Interviewer: A tryptophan sits in a loop of this target, just beyond a helix rich in aromatic side chains. The protein contains a calcium/calmodulin-dependent protein kinase II association domain and comes from the Terrabacteria group.

The target reads: MEGEAELWNFLERHLRSIYEGDWATYEATTHEELSLYEWFVTPHRLDGLPFHRFMVEKNWATRGRAYRLDLLEKRLQRYGDVAIFSYTLLLTVEEEAGLRHRAVNESRVAVRFPEGWKVVHVHKSPAG

The 63-residue starting minibinder reads: NKEEEELTKIFFEILVSFAERNLPPEEVEELVEKAKKAKSVDEITELLDELFDLFDVGLSDLL

The two are predicted to dock like this:
Amino acid sequence: MEGEAELWNFLERHLRSIYEGDWATYEATTHEELSLYEWFVTPHRLDGLPFHRFMVEKNWATRGRAYRLDLLEKRLQRYGDVAIFSYTLLLTVEEEAGLRHRAVNESRVAVRFPEGWKVVHVHKSPAG
Amino acid sequence: NKEEEELTKIFFEILVSFAERNLPPEEVEELVEKAKKAKSVDEITELLDELFDLFDVGLSDLL
Repeated sequence: MEGEAELWNFLERHLRSIYEGDWATYEATTHEELSLYEWFVTPHRLDGLPFHRFMVEKNWATRGRAYRLDLLEKRLQRYGDVAIFSYTLLLTVEEEAGLRHRAVNESRVAVRFPEGWKVVHVHKSPAG
Repeated sequence: NKEEEELTKIFFEILVSFAERNLPPEEVEELVEKAKKAKSVDEITELLDELFDLFDVGLSDLL
């Protein structure tokens, strides 16, 4: 049975797949019926993977620039085959004008399937 | 194709929702008309990228 450190390693692999444009890893760590809420860009829930595939394969998150992720205030709540990850994500990206910093509070829900853990839901809110 | 139609709809709804919340009505109308004329998902996302730059927002926020 996976321990807490192994679950955080799963989550970090999932997150890095986004910022490195790694569709194979993103697809392997994400359920096809993923749902996502984000507060600033759209009030509507985004469902499914076609949107995310487009974004990840185009490497929109960093466009290949150097980046750093730091997870703060980490909390894992596990209920059998369900894991709820909560944290503040700090993203730093190296841009021509200098370092750009962004902070967001996230929760991600993952479920254990026969083929492994997959993220099924994402909710984002302002971090300050 | 079907995937491109779905993506076009998703990005169009994102663009309209964001514009309506952040731009004056006449600018929303102009932007929506540009988006309706887009011939590919890439054209809509370039419009979104330009719009998001004005508000210091990244498309990665949707991931």

What kind of evidence do we have?

Designer: Structures and outcomes are all computed, with a model scoring each change at the interface, and nothing is measured. Each round alters the working design, the best so far. The starting binder has no reliably predicted position on the target.

Interviewer: What comes of S17P with L62E?

Designer: A predicted loss, so both are dropped. Neither version docks convincingly, which leaves no contacts to explain it. Proline could disturb the binder's first helix, and glutamate puts a charge in its tail loop, but their effects can't be separated.

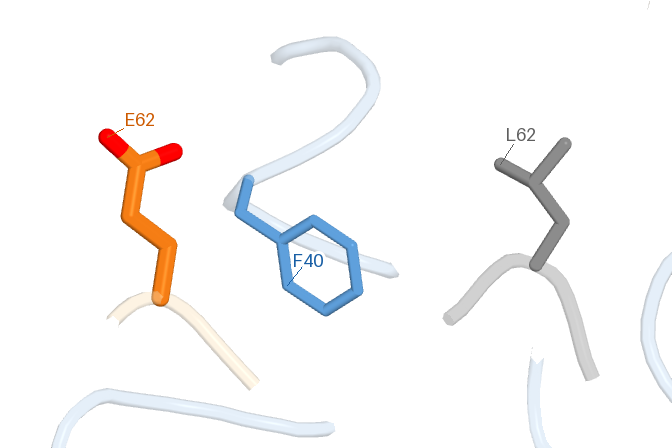
L62E near target Phe40, with the old binder laid onto the new pose; close-ups show old side chains gray, new ones orange and target residues blue. The close-ups each come from a single predicted structure, whose polar contacts are dashed; the description keeps to bonds found in a majority of the models.

Interviewer: And F11R, in that first helix?

Designer: It is inferior by the score. An aromatic ring gives way to a flexible, charged side chain, but the binder's placement remains too uncertain to say why that hurts.

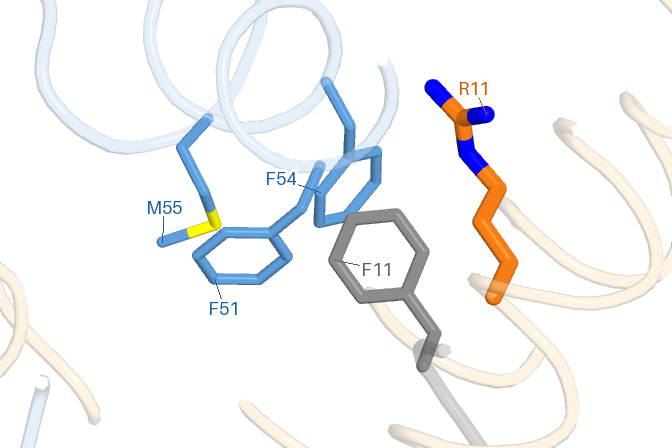
F11R with target Phe51, Phe54 and Met55.

Interviewer: What about V57I in the tail?

Designer: The score is essentially unchanged. One extra carbon on a branched side chain does nothing to settle the pose, and the binder keeps Val57.

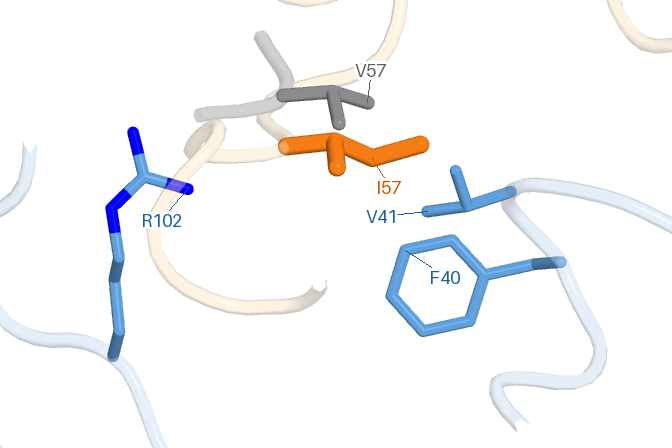
V57I with target Phe40, Val41 and Arg102.

Interviewer: How does R21W fare?

Designer: Predicted binding stays about level. Trading a charge for a large ring in the first helix still yields no dependable interface, so binder Arg21 stays.

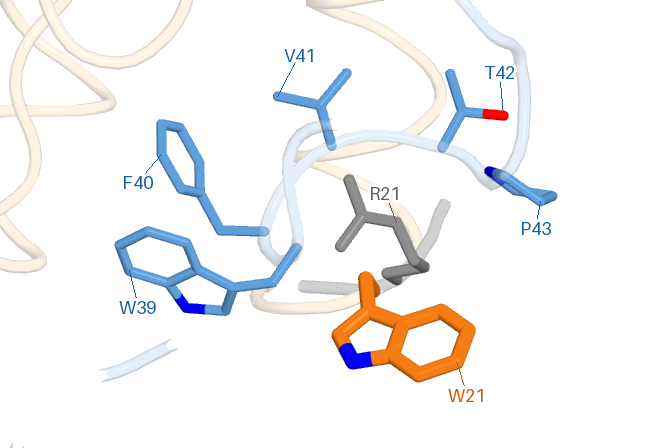
R21W beside the target stretch from Trp39 to Pro43.

Interviewer: What happens with D56G and L59M together?

Designer: That is a predicted gain, and both enter the working design. A credible pose now appears. The backbone of binder Gly56 hydrogen-bonds to target Arg100 and Arg102, while binder Met59 rests against target Met55 and Trp60, the loop tryptophan. Glycine may let the tail turn close to the arginines, and flexible methionine may mold to the nonpolar surface, but neither can take the credit alone.

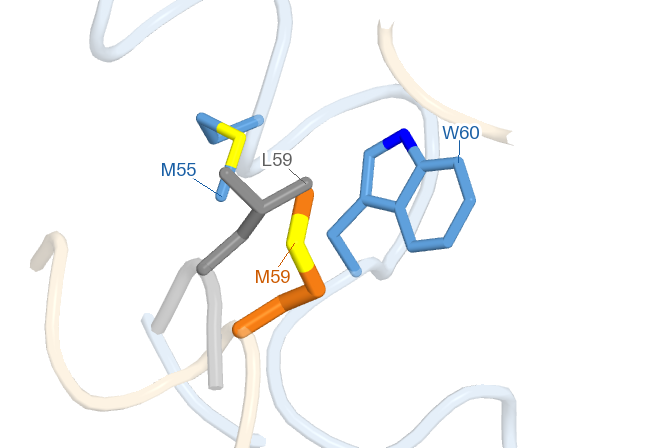
L59M with target Met55 and Trp60.

Interviewer: Next, I10K with V41T?

Designer: The pair is predicted to bind more weakly and is discarded. In the first helix, binder Ile10 lies against target Leu46 and Phe51, whereas lysine hydrogen-bonds to the backbone of target Asp47. In the third helix, binder Val41 touches target Phe54, but threonine finds no lasting partner. Binder Leu7 also leaves that ring. Added polarity seems a poor match for this greasy patch.

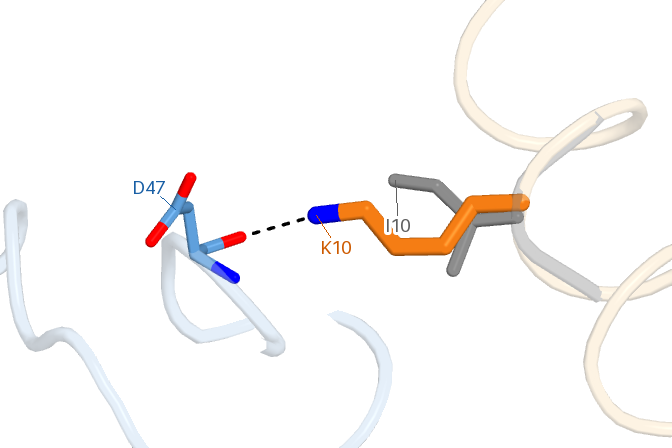
I10K with target Asp47, the old binder laid onto the new pose.

Interviewer: What does L7I do?

Designer: It brings a predicted loss. Binder Leu7, in the first helix, nestles against target Pro50, Phe51 and Phe54, and with isoleucine the pose becomes uncertain again. The two are equally large, so shape may matter: isoleucine branches closer to the backbone. Leucine stays.

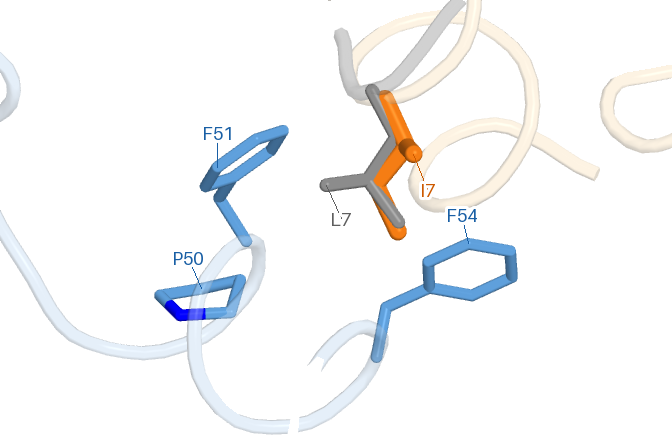
L7I with target Pro50, Phe51 and Phe54.

Interviewer: And L62V, back in the tail?

Designer: By the score it is inferior. Binder Leu62 touches target Phe40, Phe51 and Met55. Valine keeps the latter two, swaps Phe40 for target Val41 and adds a backbone hydrogen bond to target Lys124. The binder shifts, gaining some contacts, but its Leu7 and Ile10 come off target Phe51, and Leu7 off Phe54 too. Leucine's longer reach may help seat the whole binder, and it remains.

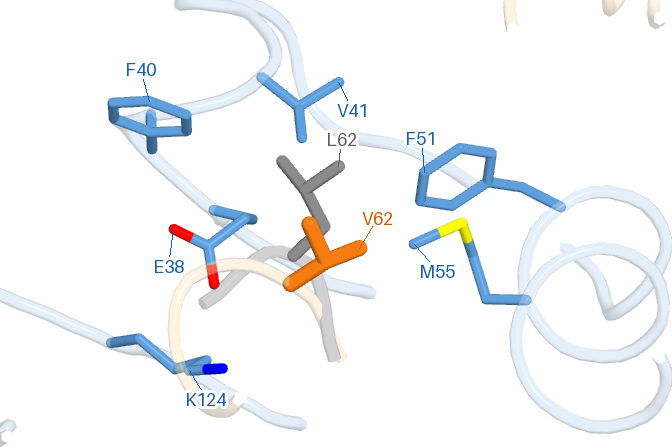
L62V with target residues including Phe40, Val41, Phe51, Met55 and Lys124.

Interviewer: How about G56K?

Designer: Weaker binding is predicted, so glycine stays. The backbone hydrogen bonds from binder Gly56 to target Arg100 and Arg102 disappear, and lysine only grazes Arg100. A new salt bridge between binder Asp49 and target Arg63 doesn't compensate. Lysine plausibly restricts the turn while bringing positive charge toward the arginines.

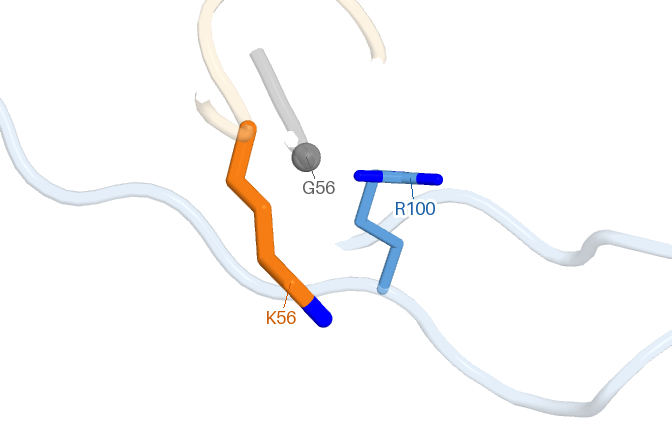
G56K with target Arg100.

Interviewer: What is the outcome of L7R?

Designer: A predicted loss, and the change is dropped. Arginine makes no stable target contact, giving up leucine's hold on target Pro50, Phe51 and Phe54. The binder moves, and although its first helix finds other contacts, its Ile10 leaves target Phe51 and its Val41 leaves target Phe54. Together with the isoleucine result, this suggests the position needs both nonpolar character and a suitable shape.

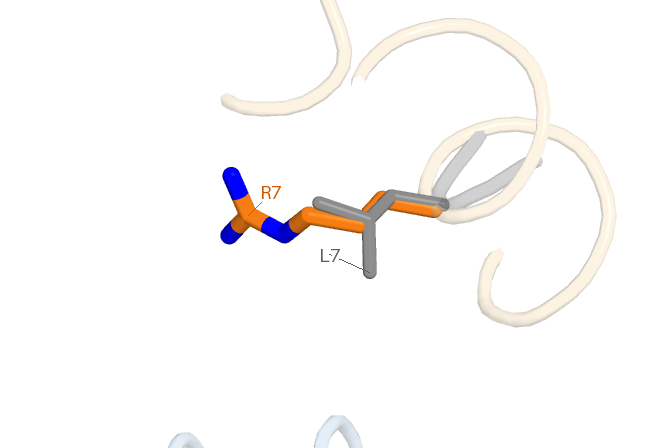
L7R, with the old binder laid onto the new pose and no target residue near enough to draw.

Interviewer: Then T45A, in the third helix?

Designer: It is far superior by the score and joins the working design. Alanine touches target Phe54 and Trp60, just as threonine does. Binder Asp42 now reaches Phe54 too, while binder Leu62 trades target Met55 for Glu38. These contacts hardly account for so large a gain. Alanine favors helices and lacks threonine's hydroxyl, so it may let this helix sit more snugly against the rings.

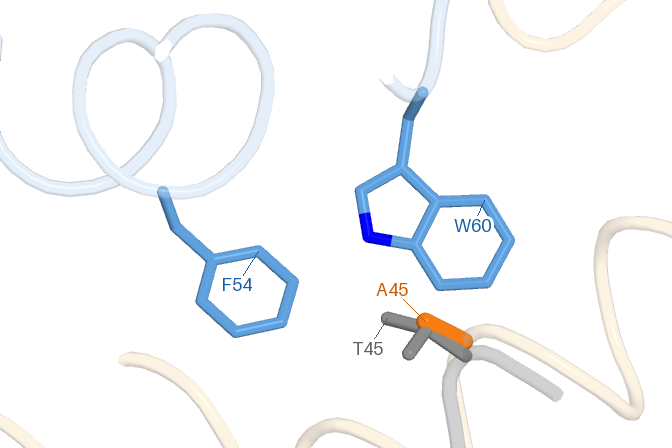
T45A with target Phe54 and Trp60.

Interviewer: What about M59W with L63F?

Designer: They are predicted to bind much more weakly, and neither is kept. Tryptophan at binder position 59 meets target Met55 and Trp60, as methionine does. At the tail's tip, phenylalanine retains leucine's contacts with target Ile18, His52, Met55, Val56 and Arg108, and adds Tyr26. However, binder Glu46 loses its salt bridge to target Arg63, and binder Ser60 leaves target Ala61. The added bulk may crowd the tail, though either ring could be responsible.

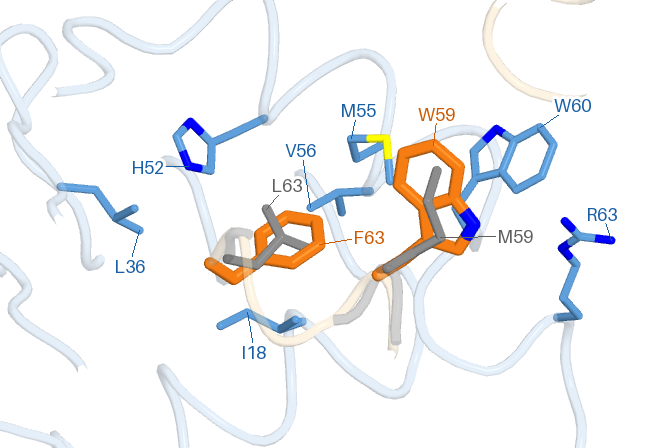
M59W and L63F with target residues including Ile18, His52, Met55, Val56, Trp60 and Arg63.

Interviewer: And I10M paired with L62S?

Designer: The pair is inferior by the score and is set aside. Methionine adds target Leu46 to isoleucine's contact with Phe51. Serine keeps only Phe51, losing leucine's contacts with target Glu38 and Phe40, and nearby binder Ser60 lets go of target Tyr19 and Lys124. As with valine, shortening position 62 may loosen the tail, but methionine's share is unknown.

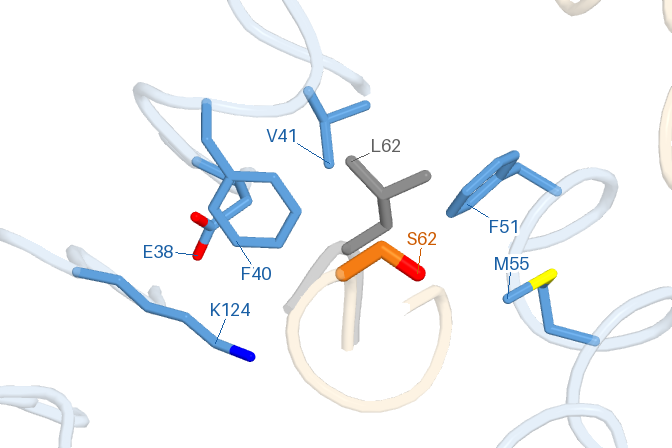
L62S with target residues including Glu38, Phe40, Phe51 and Lys124.

Interviewer: How do F18L and V41A come out?

Designer: As a large predicted loss, so both are rejected. The smaller side chains keep their partners: leucine in the first helix touches target Phe40, and alanine touches target Phe54. Yet binder Phe52 and Asp61 both leave Phe40, and Asp61 loses its salt bridge to target Arg102. Thinner packing may undermine the cluster around Phe40, though the blame can't be divided.

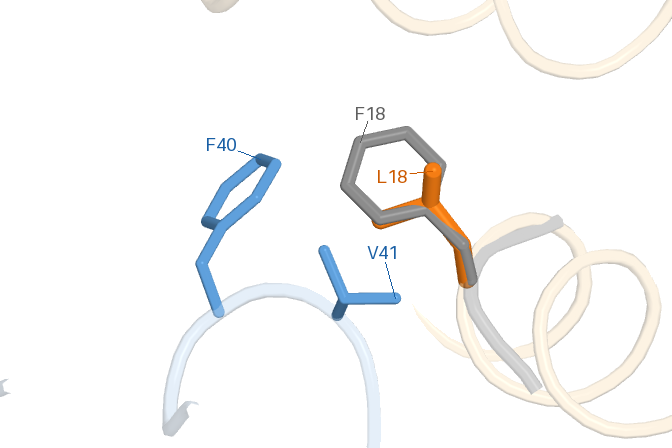
F18L with target Phe40 and Val41.

Interviewer: What does D61Q give?

Designer: It is predicted to bind more tightly and is carried forward. In the binder's tail, aspartate touches target Phe40 and forms a salt bridge with Arg102. Glutamine keeps the ring contact, gives up the bridge and gains a backbone hydrogen bond to target Lys124. Binder Leu62 also returns from target Glu38 to Met55. A neutral amide may sit more comfortably beside the ring, enough to outweigh the lost charge pair.

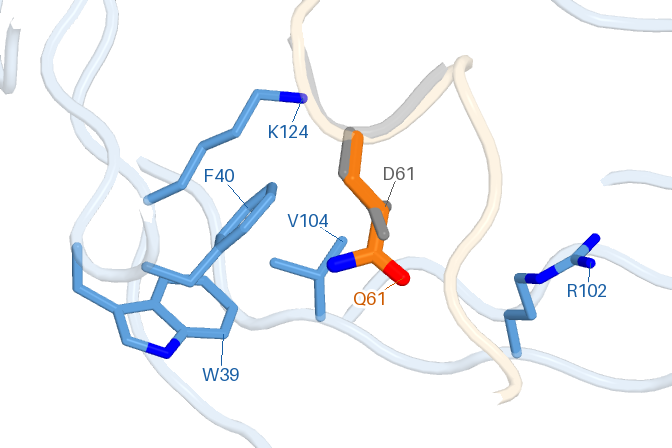
D61Q with target Trp39, Phe40, Arg102, Val104 and Lys124.

Interviewer: What if L7I and V57I are combined on this design?

Designer: The result is a predicted loss, and neither stays. This time isoleucine at position 7 retains target Pro50, Phe51 and Phe54, while position 57 still touches target Phe40. Only the packing of binder Asp42 against target Lys58 goes, which explains little. The earlier L7I result makes that change a suspect, without proving it responsible here.

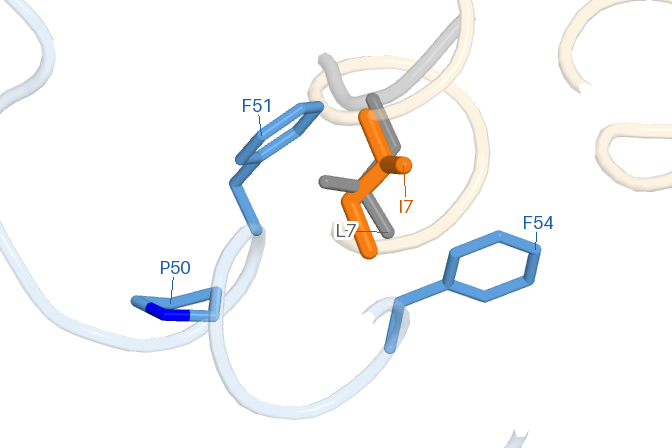
L7I with target Pro50, Phe51 and Phe54.

Interviewer: And F11L?

Designer: It is far inferior by the score, so phenylalanine remains. Binder Phe11 spans target Phe51, Phe54 and Met55, whereas leucine reaches only Phe51. Farther away, binder Ser17 loses its hydrogen bond to the backbone of target Thr42, and binder Leu63 leaves target Val56. With arginine also faring poorly, the broad aromatic ring appears to matter, beyond simply being nonpolar.

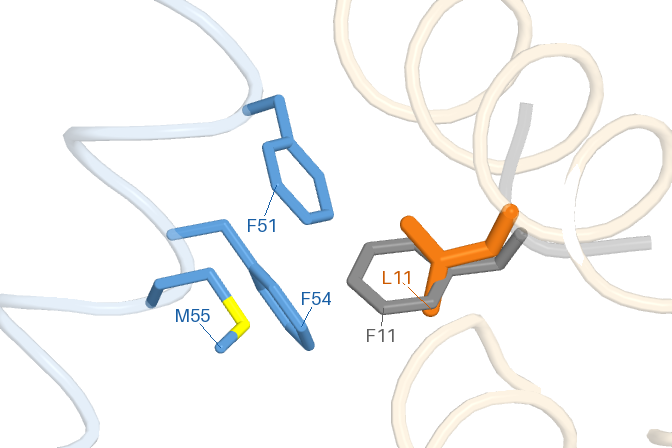
F11L with target Phe51, Phe54 and Met55.

Interviewer: Which design is best overall?

Designer: The one carrying T45A, D56G, L59M and D61Q. It is far superior to the start by the score, and its interface is predicted with confidence.

Its sequence is: NKEEEELTKIFFEILVSFAERNLPPEEVEELVEKAKKAKSVDEIAELLDELFDLFGVGMSQLL

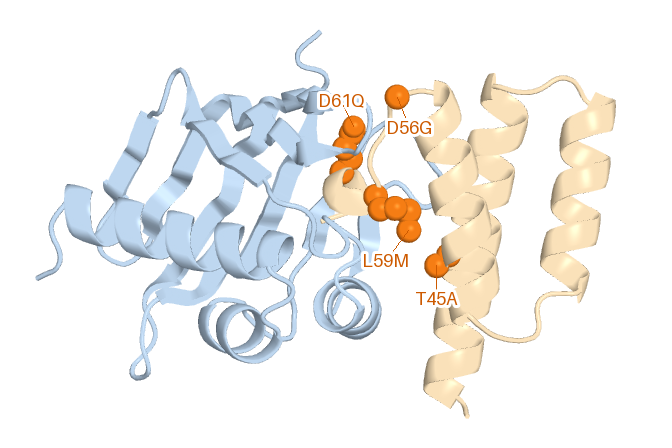
The final complex, with the target pale blue, the binder pale orange and side chains that differ from the start as orange spheres.

Interviewer: So what does this target want from a binder?

Designer: The predictions favor well-fitted nonpolar cover for target Phe51, Phe54, Met55 and Trp60. The binder's first helix supplies Leu7, Ile10 and the ring of Phe11. Its third helix adds Val41 and a small alanine at 45, and its tail brings Met59, Leu62 and Leu63. Target Phe40 is another focus, surrounded by binder Phe18, Phe52, Val57, Gln61 and Leu62.

Around this packing, the predictions favor glycine at binder position 56, with its backbone bonded to target Arg102, and neutral glutamine at 61. Binder Asp42, Glu46 and Asp53 pair with target Lys58, Arg63 and Arg100 respectively, although no round changes them directly.

The modelled results argue against positive charge at binder positions 7, 11 and 56, isoleucine at 7, and smaller side chains at 11 or 62. On paired changes only, they also discourage making 10 and 41 polar, trimming 18 and 41, and putting bulky rings at 59 and 63.